Designing a minibinder against a Fur family regulator

The target, a ferric uptake regulator (Fur) family protein from Eubacteriales: MKTYNTHQRAKLIDFLRENQDKAFRIEEITEAIGSEDIGKSTAYRLMTKLVEDGIVHRSVRGNGRSFVYQYISDGKCDGHLHMKCTDCGKVYHLDSNVSSIIQQDISSSTGFEVDSHTLILGKCDKCRK

The starting binder, a 63-residue minibinder: NRFIFRILRQELQRIYEELLRELRERRRESGEEEEVEEAEEDLEFMYYMMMDELYSLEDEEEQ

The site includes the target's helical residues Lys40, Ser41, Tyr44, Arg45, Thr48, Lys49 and Glu52, its strand residues Arg58, Arg65, Ser66, Phe67 and Tyr69, and Gly62 in a loop. The binder lays its second helix across this surface, which mixes positive charges with aromatic rings. All structures and effects on binding here are computed, not measured. Each variant is made from, and compared with, the best design so far, called the template. Edits are always in the binder, and in its second helix unless stated otherwise.

1. Q: Should the p.Met49Thr variant be considered a predicted downgrade from the template?

A: Yes, a large one. Binder Met49 rests against the target's Ser41 and Tyr44, whereas with threonine the model finds no reliable way to dock the binder. Threonine is short and branches near the backbone, so it probably cannot fill the space that methionine reaches.

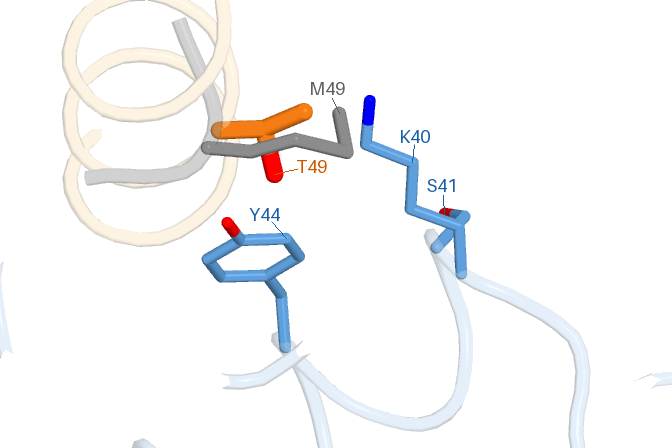
The p.Met49Thr variant laid onto the earlier design's pose near target Lys40, Ser41 and Tyr44, with the old side chain gray, the new one orange and target residues blue. Each close-up shows one of several predicted models, with close polar atoms joined by dashes; the description keeps to bonds found in a majority of the models.

2. Q: Is p.Phe45Ala predicted to enhance binding to the target?

A: Yes, it enhances predicted binding. Phenylalanine lies against the target's Tyr44, Arg45 and Thr48, and alanine keeps Tyr44 and Arg45 while giving up Thr48. Fewer contacts can suit an interface better: a small, helix-favoring residue may let the two helices settle together where a ring crowds them. The template now carries Ala45.

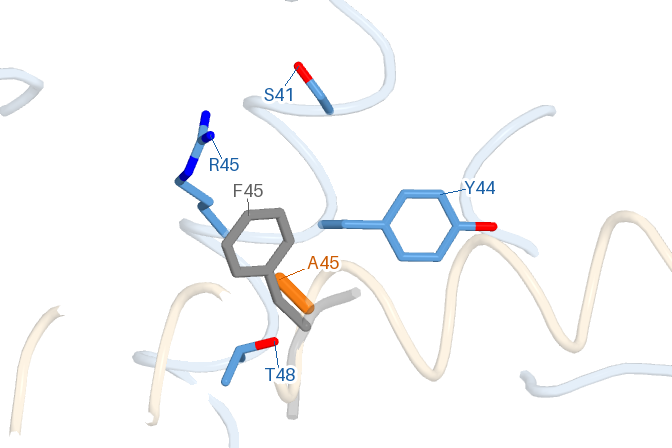
The p.Phe45Ala edit with target Ser41, Tyr44, Arg45 and Thr48.

3. Q: If p.Tyr48Trp + p.Met49Tyr went into the binder, would the modelled complex be more or less stable?

A: Much less stable. In the template, Tyr48 packs against the target's Tyr44, Arg58 and Phe67 and hydrogen-bonds to that arginine, while Met49 meets target Lys40, Ser41 and Tyr44. The variant has no dependable docked position. Two enlarged neighbors may overfill the interface, but neither can be blamed individually.

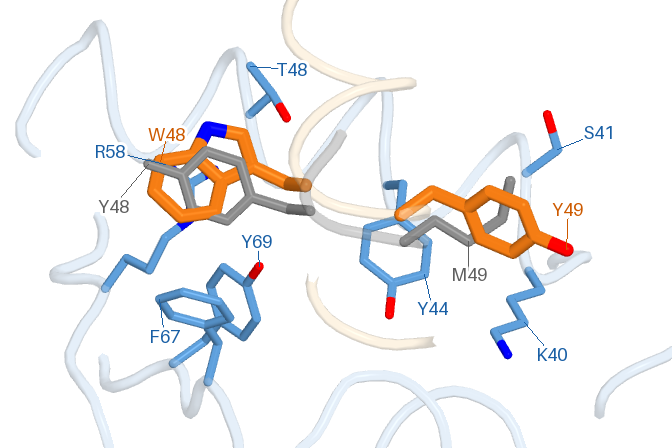
The p.Tyr48Trp + p.Met49Tyr edits with target Lys40, Ser41, Tyr44, Arg58 and Phe67.

4. Q: Do the predictions make p.Glu41Thr a downgrade from the template?

A: No, an upgrade. Binder Glu41 forms a salt bridge with the target's Lys49 but also sits near the target's negative Glu52. Threonine packs against target Thr48 and Lys49 and hydrogen-bonds to Glu52. Turning a repulsion into a hydrogen bond apparently outweighs the lost salt bridge. Thr41 joins Ala45 in the template.

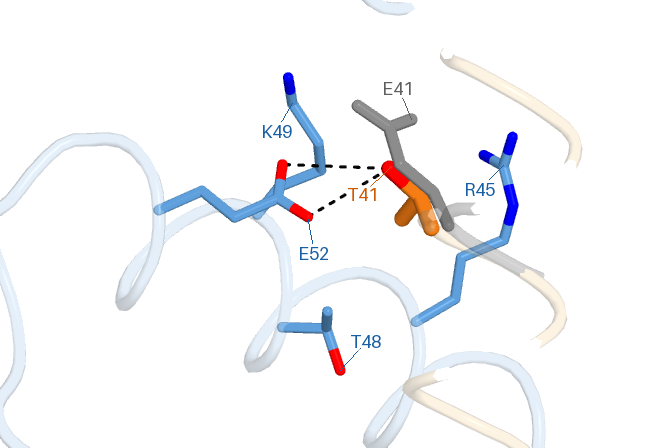
The p.Glu41Thr edit with target Arg45, Thr48, Lys49 and Glu52.

5. Q: Does p.Glu25Arg, in the first helix, enhance computed binding?

A: No, it is essentially unaltered. Neither side chain makes a lasting contact with the target, which probably explains why even a charge reversal goes unnoticed. The template keeps Glu25.

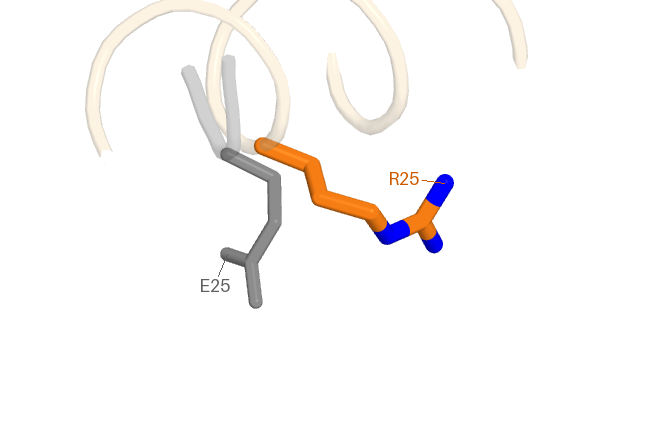
The p.Glu25Arg edit, with no target residue close enough to be drawn.

6. Q: With p.Glu58Gln + p.Asp59Leu, is the complex expected to be more or less stable?

A: More stable. Both original acids form salt bridges with the target's Arg65. Gln58 only grazes it, and Leu59 has no persistent target contact. The surroundings also shift: binder Glu62 loses its own bridge to Arg65, binder Arg9 replaces Arg2 near that arginine and packs against it despite their like charges, and binder Tyr55 gains contact with target Gly62. This rearrangement may fit better, though the variant cannot show which edit is responsible. Both enter the template.

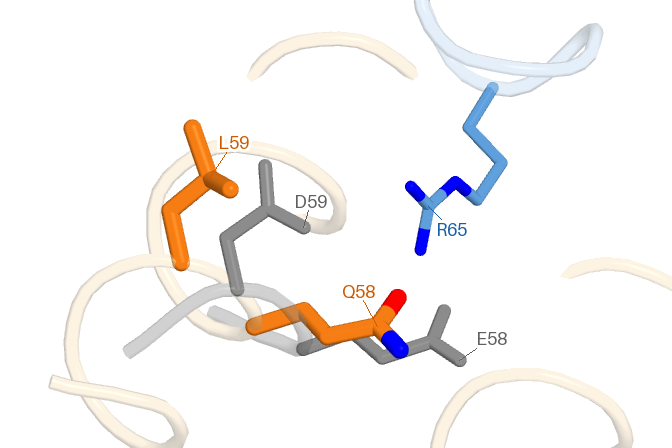
The p.Glu58Gln + p.Asp59Leu edits with target Arg65.

7. Q: Is p.Tyr48Phe + p.Ser56Asp a predicted downgrade?

A: No, essentially a lateral move. Phe48 retains the packing against target Tyr44, Arg58 and Phe67 but cannot hydrogen-bond to Arg58. Ser56 has no regular partner, whereas Asp56 forms a salt bridge with the target's Arg25 and approaches the target's negative Glu27. The gains and losses may be small or may cancel. Neither edit is kept.

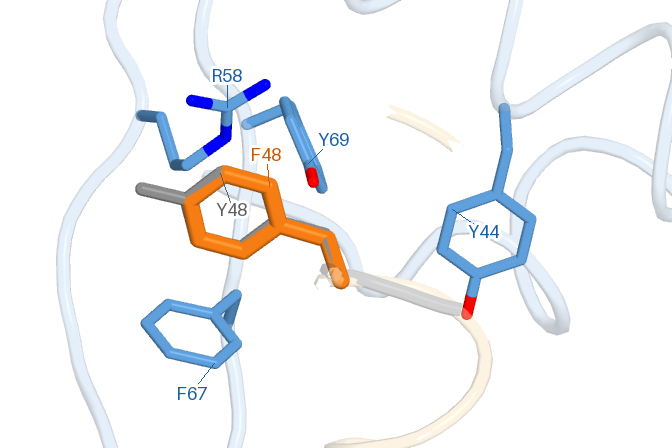
The p.Tyr48Phe edit with target Tyr44, Arg58, Phe67 and Tyr69.

8. Q: Does the reversion p.Gln58Glu enhance predicted binding?

A: No, it stays about the same. Glutamate restores a salt bridge to the target's Arg65, which glutamine merely brushes. The bridge seems worth little, perhaps because water competes for it, and this points to position 59 as the source of the gain in variant 6. Gln58 stays.

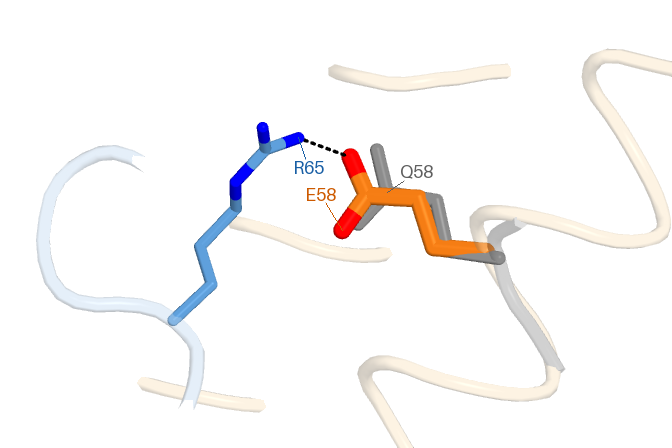
The p.Gln58Glu edit with target Arg65.

9. Q: Would p.Tyr55Phe make the modelled complex more or less stable?

A: About equally stable. Tyrosine lies against the target's Gly62, Arg65 and Ser66, and phenylalanine keeps all but Gly62. The ring appears to do the useful work, with little help from the hydroxyl. The template retains Tyr55.

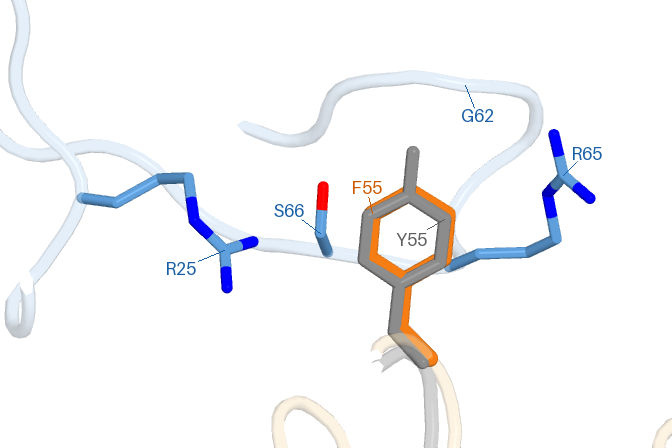
The p.Tyr55Phe edit with target Arg25, Gly62, Arg65 and Ser66.

10. Q: Should p.Tyr55Phe + p.Ser56Asp count as a predicted downgrade?

A: No, a lateral move. Phe55 again holds target Arg65 and Ser66 without Gly62, and Asp56 again gains a bridge to target Arg25 while nearing target Glu27. Since p.Tyr55Phe alone is neutral, the aspartate seems to add nothing, possibly because attraction and repulsion offset each other. The template is unchanged.

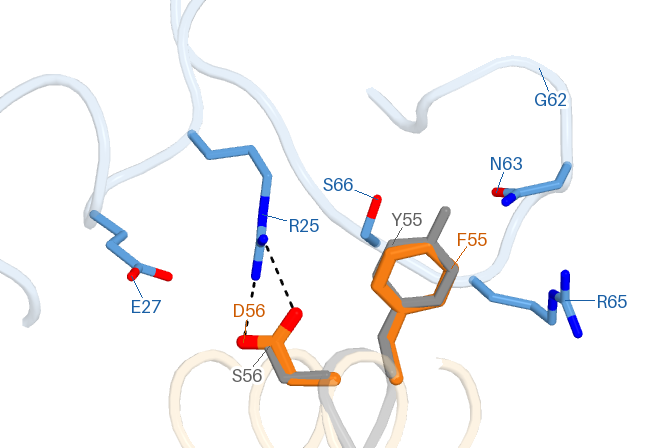
The p.Tyr55Phe + p.Ser56Asp edits with target Arg25, Glu27, Gly62, Arg65 and Ser66.

11. Q: Is the reversion p.Leu59Asp expected to enhance binding?

A: No, it reduces predicted binding. Unlike leucine, aspartate forms a salt bridge with the target's Arg65, and binder Glu62 regains one too. Meanwhile binder Arg9 leaves Arg65, and binder Tyr55 loses target Gly62. Leucine's advantage therefore looks indirect: it favors a helix more than aspartate does, and it may leave Arg65 free to adopt a better arrangement. Leu59 stays.

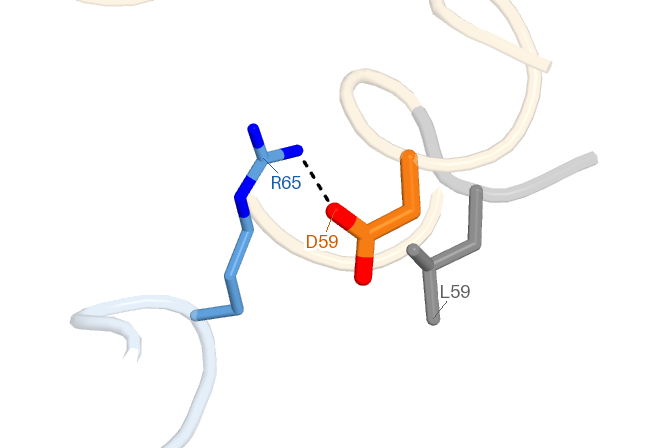
The p.Leu59Asp edit with target Arg65.

12. Q: If p.Tyr48Phe went in alone, would the computed complex be more or less stable?

A: About equally stable. The ring still packs against the target's Tyr44, Arg58 and Phe67, and only the hydrogen bond to Arg58 disappears. That bond thus appears dispensable. Tyr48 remains in the template.

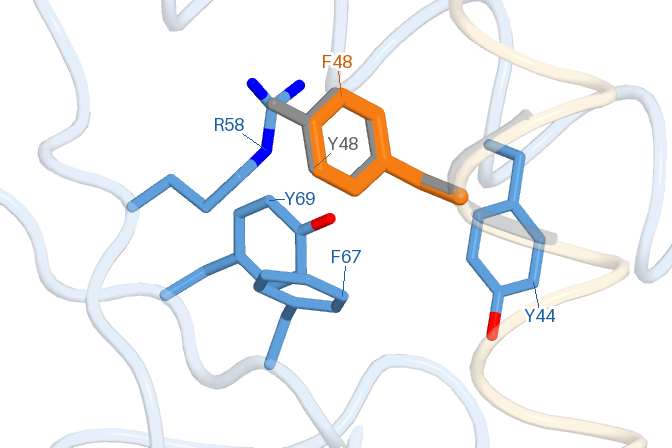
The p.Tyr48Phe edit with target Tyr44, Arg58, Phe67 and Tyr69.

13. Q: Is p.Glu44Thr + p.Tyr48Trp predicted to be a downgrade?

A: Yes, a large one. Thr44 keeps glutamate's contact with target Thr48 and avoids the repulsion from target Glu52, but loses the salt bridge to target Arg58. Trp48 touches the same residues as tyrosine, without the hydrogen bond to Arg58. Farther along, binder Asp52 loses its hydrogen bond to the backbone of target Phe67, binder Tyr55 picks up Phe67, and binder Glu62 replaces Arg9 at target Arg65. The larger ring may displace the helix, or the lost bridge may matter; the two edits cannot be separated.

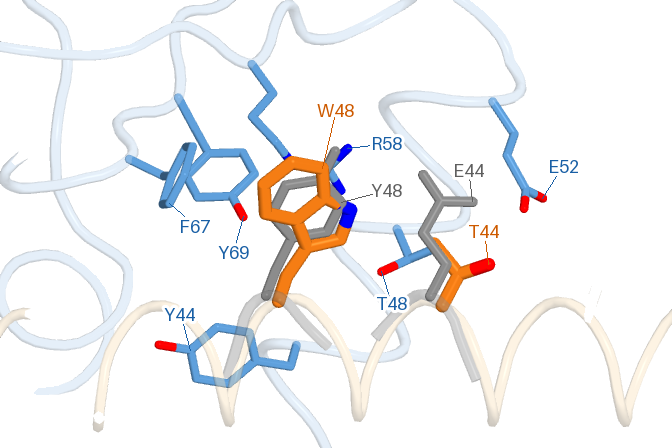
The p.Glu44Thr + p.Tyr48Trp edits with target Tyr44, Thr48, Glu52, Arg58 and Phe67.

14. Q: Does p.Glu53Asp enhance modelled binding?

A: No, it is about unaltered. The shorter acid still forms the salt bridge with the target's Lys40, so either length seems to serve. Binder Tyr48 loses its hydrogen bond to target Arg58, and binder Tyr55 its contact with target Gly62, at no evident cost. Glu53 is retained.

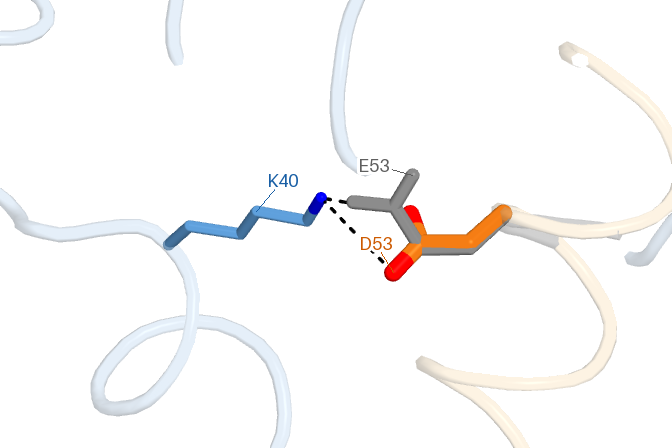
The p.Glu53Asp edit with target Lys40.

15. Q: Would p.Met49Val leave the predicted complex more or less stable?

A: Much less stable. Methionine spans the target's Lys40, Ser41 and Tyr44, while valine reaches only Tyr44, and binder Tyr55 also slips off target Gly62. Valine shares threonine's short, branched shape, so being hydrophobic is apparently not enough here. Met49 stays.

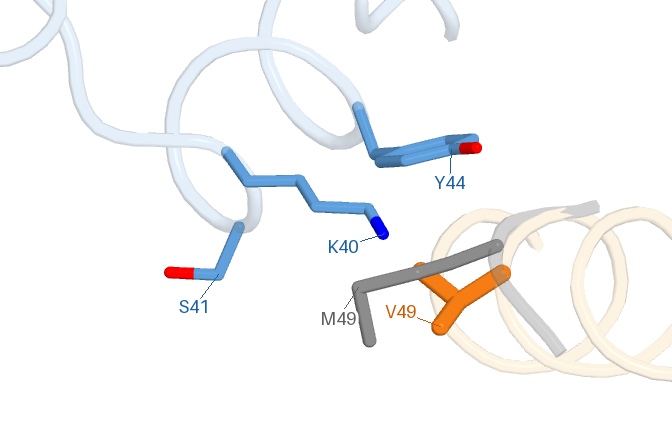
The p.Met49Val edit with target Lys40, Ser41 and Tyr44.

16. Q: Is p.Met51Ile expected to be a downgrade from the template?

A: No, essentially a lateral move. Both side chains rest on the target's Phe67, although binder Tyr55 loses target Gly62. Unlike position 49, this spot accepts a branched residue, probably because it only needs to offer a nonpolar surface to one ring. The template keeps Met51.

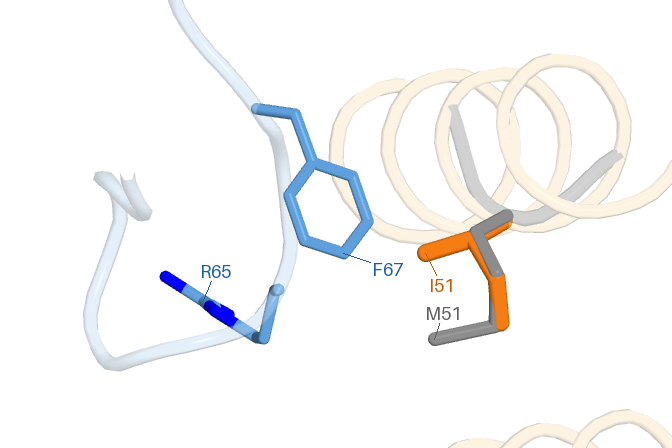
The p.Met51Ile edit with target Arg65 and Phe67.

17. Q: Does p.Met49Gln enhance predicted binding?

A: No, it is roughly unchanged. Glutamine keeps the packing on target Tyr44 and hydrogen-bonds to target Ser41. It gives up methionine's contact with target Lys40, and binder Glu53 loses its bridge to that lysine. Set beside threonine and valine, this suggests that the position needs a long, flexible side chain, polar or not. Met49 is retained.

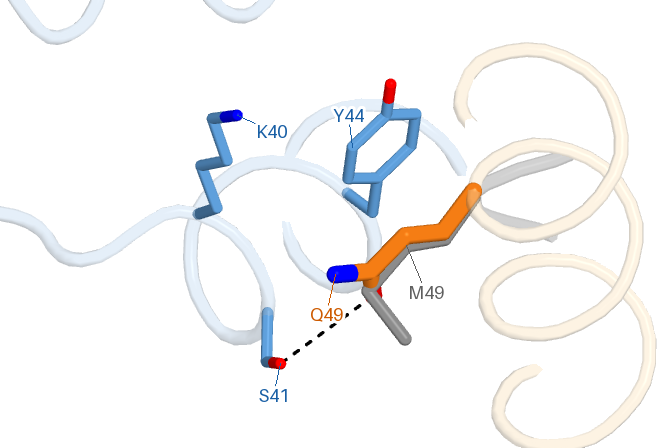
The p.Met49Gln edit with target Lys40, Ser41 and Tyr44.

18. Q: With p.Tyr55Arg in the binder, would the modelled complex be more or less stable?

A: Less stable. Tyrosine covers the target's Gly62, Arg65 and Ser66. Arginine instead lies against target Gly64 and Arg65 and hydrogen-bonds to the Gly64 backbone. Because phenylalanine is tolerated, the likely costs are the missing ring, the lost Ser66 contact and a positive charge beside Arg65. Tyr55 stays.

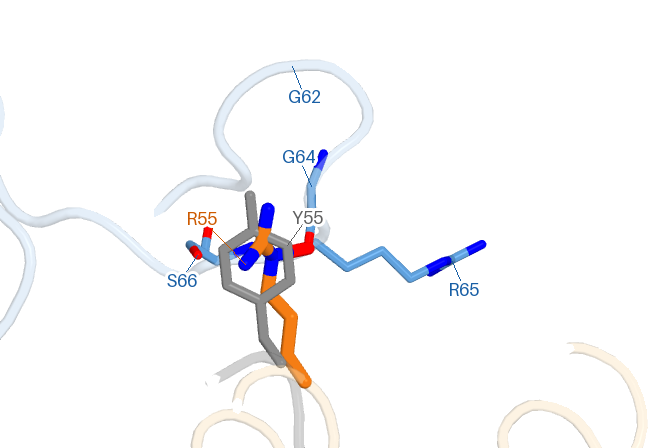
The p.Tyr55Arg edit with target Gly62, Gly64, Arg65 and Ser66.

19. Q: Should p.Glu40Ile + p.Tyr48Phe be considered a predicted downgrade?

A: No, a lateral move. Binder position 40 has no sustained target contact as either residue. Phe48 once more keeps the packing on target Tyr44, Arg58 and Phe67 without the hydrogen bond, matching its neutral result alone. Neither edit is carried forward.

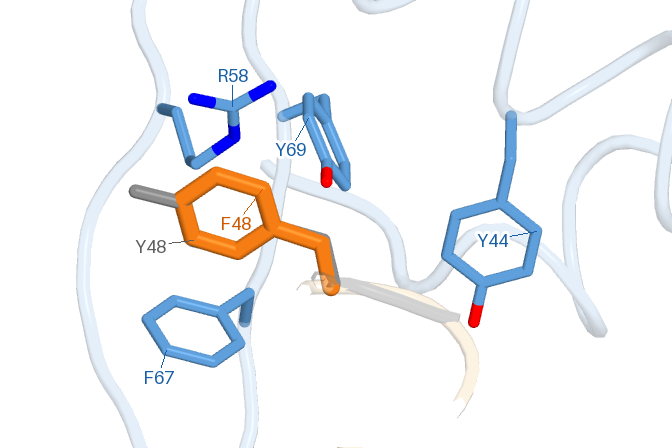
The p.Tyr48Phe edit with target Tyr44, Arg58, Phe67 and Tyr69.

The best design overall is variant 6, which carries p.Glu41Thr + p.Phe45Ala + p.Glu58Gln + p.Asp59Leu. It is predicted to bind far better than the starting design, and its interface is modelled with confidence.

Its sequence: NRFIFRILRQELQRIYEELLRELRERRRESGEEEEVEEAETDLEAMYYMMMDELYSLQLEEEQ

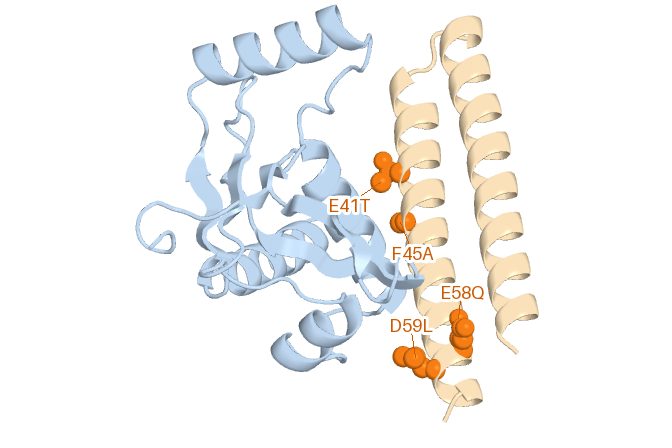
The whole final complex, with the target pale blue, the binder pale orange and the side chains that differ from the start as orange spheres.

For this target, the predictions favor a helix that fits closely around the target's Tyr44 and Phe67. On the binder, they favor small alanine over phenylalanine at 45, a tyrosine or phenylalanine at 48, and a long, unbranched methionine or glutamine at 49. Methionine or isoleucine serves at 51, and position 55 prefers an aromatic ring against target Arg65 and Ser66. Toward the ends, neutral threonine at 41 suits the target's Glu52, and leucine outperforms aspartate at 59.

Binder Asp52, which hydrogen-bonds to target Tyr44 and the Phe67 backbone, and binder Glu44, which pairs with target Arg58, look worth keeping, although the former is never edited and the latter never alone. Either acid works at binder position 53, opposite target Lys40.

The predictions argue against short, branched residues at binder position 49 and arginine at 55. Tryptophan at 48 is suspect, though it appears only alongside other edits. They also give no reward for extra salt bridges to the target's Arg65 or Arg25: despite its positive charges, this surface appears to favor good shape and packing over added acids.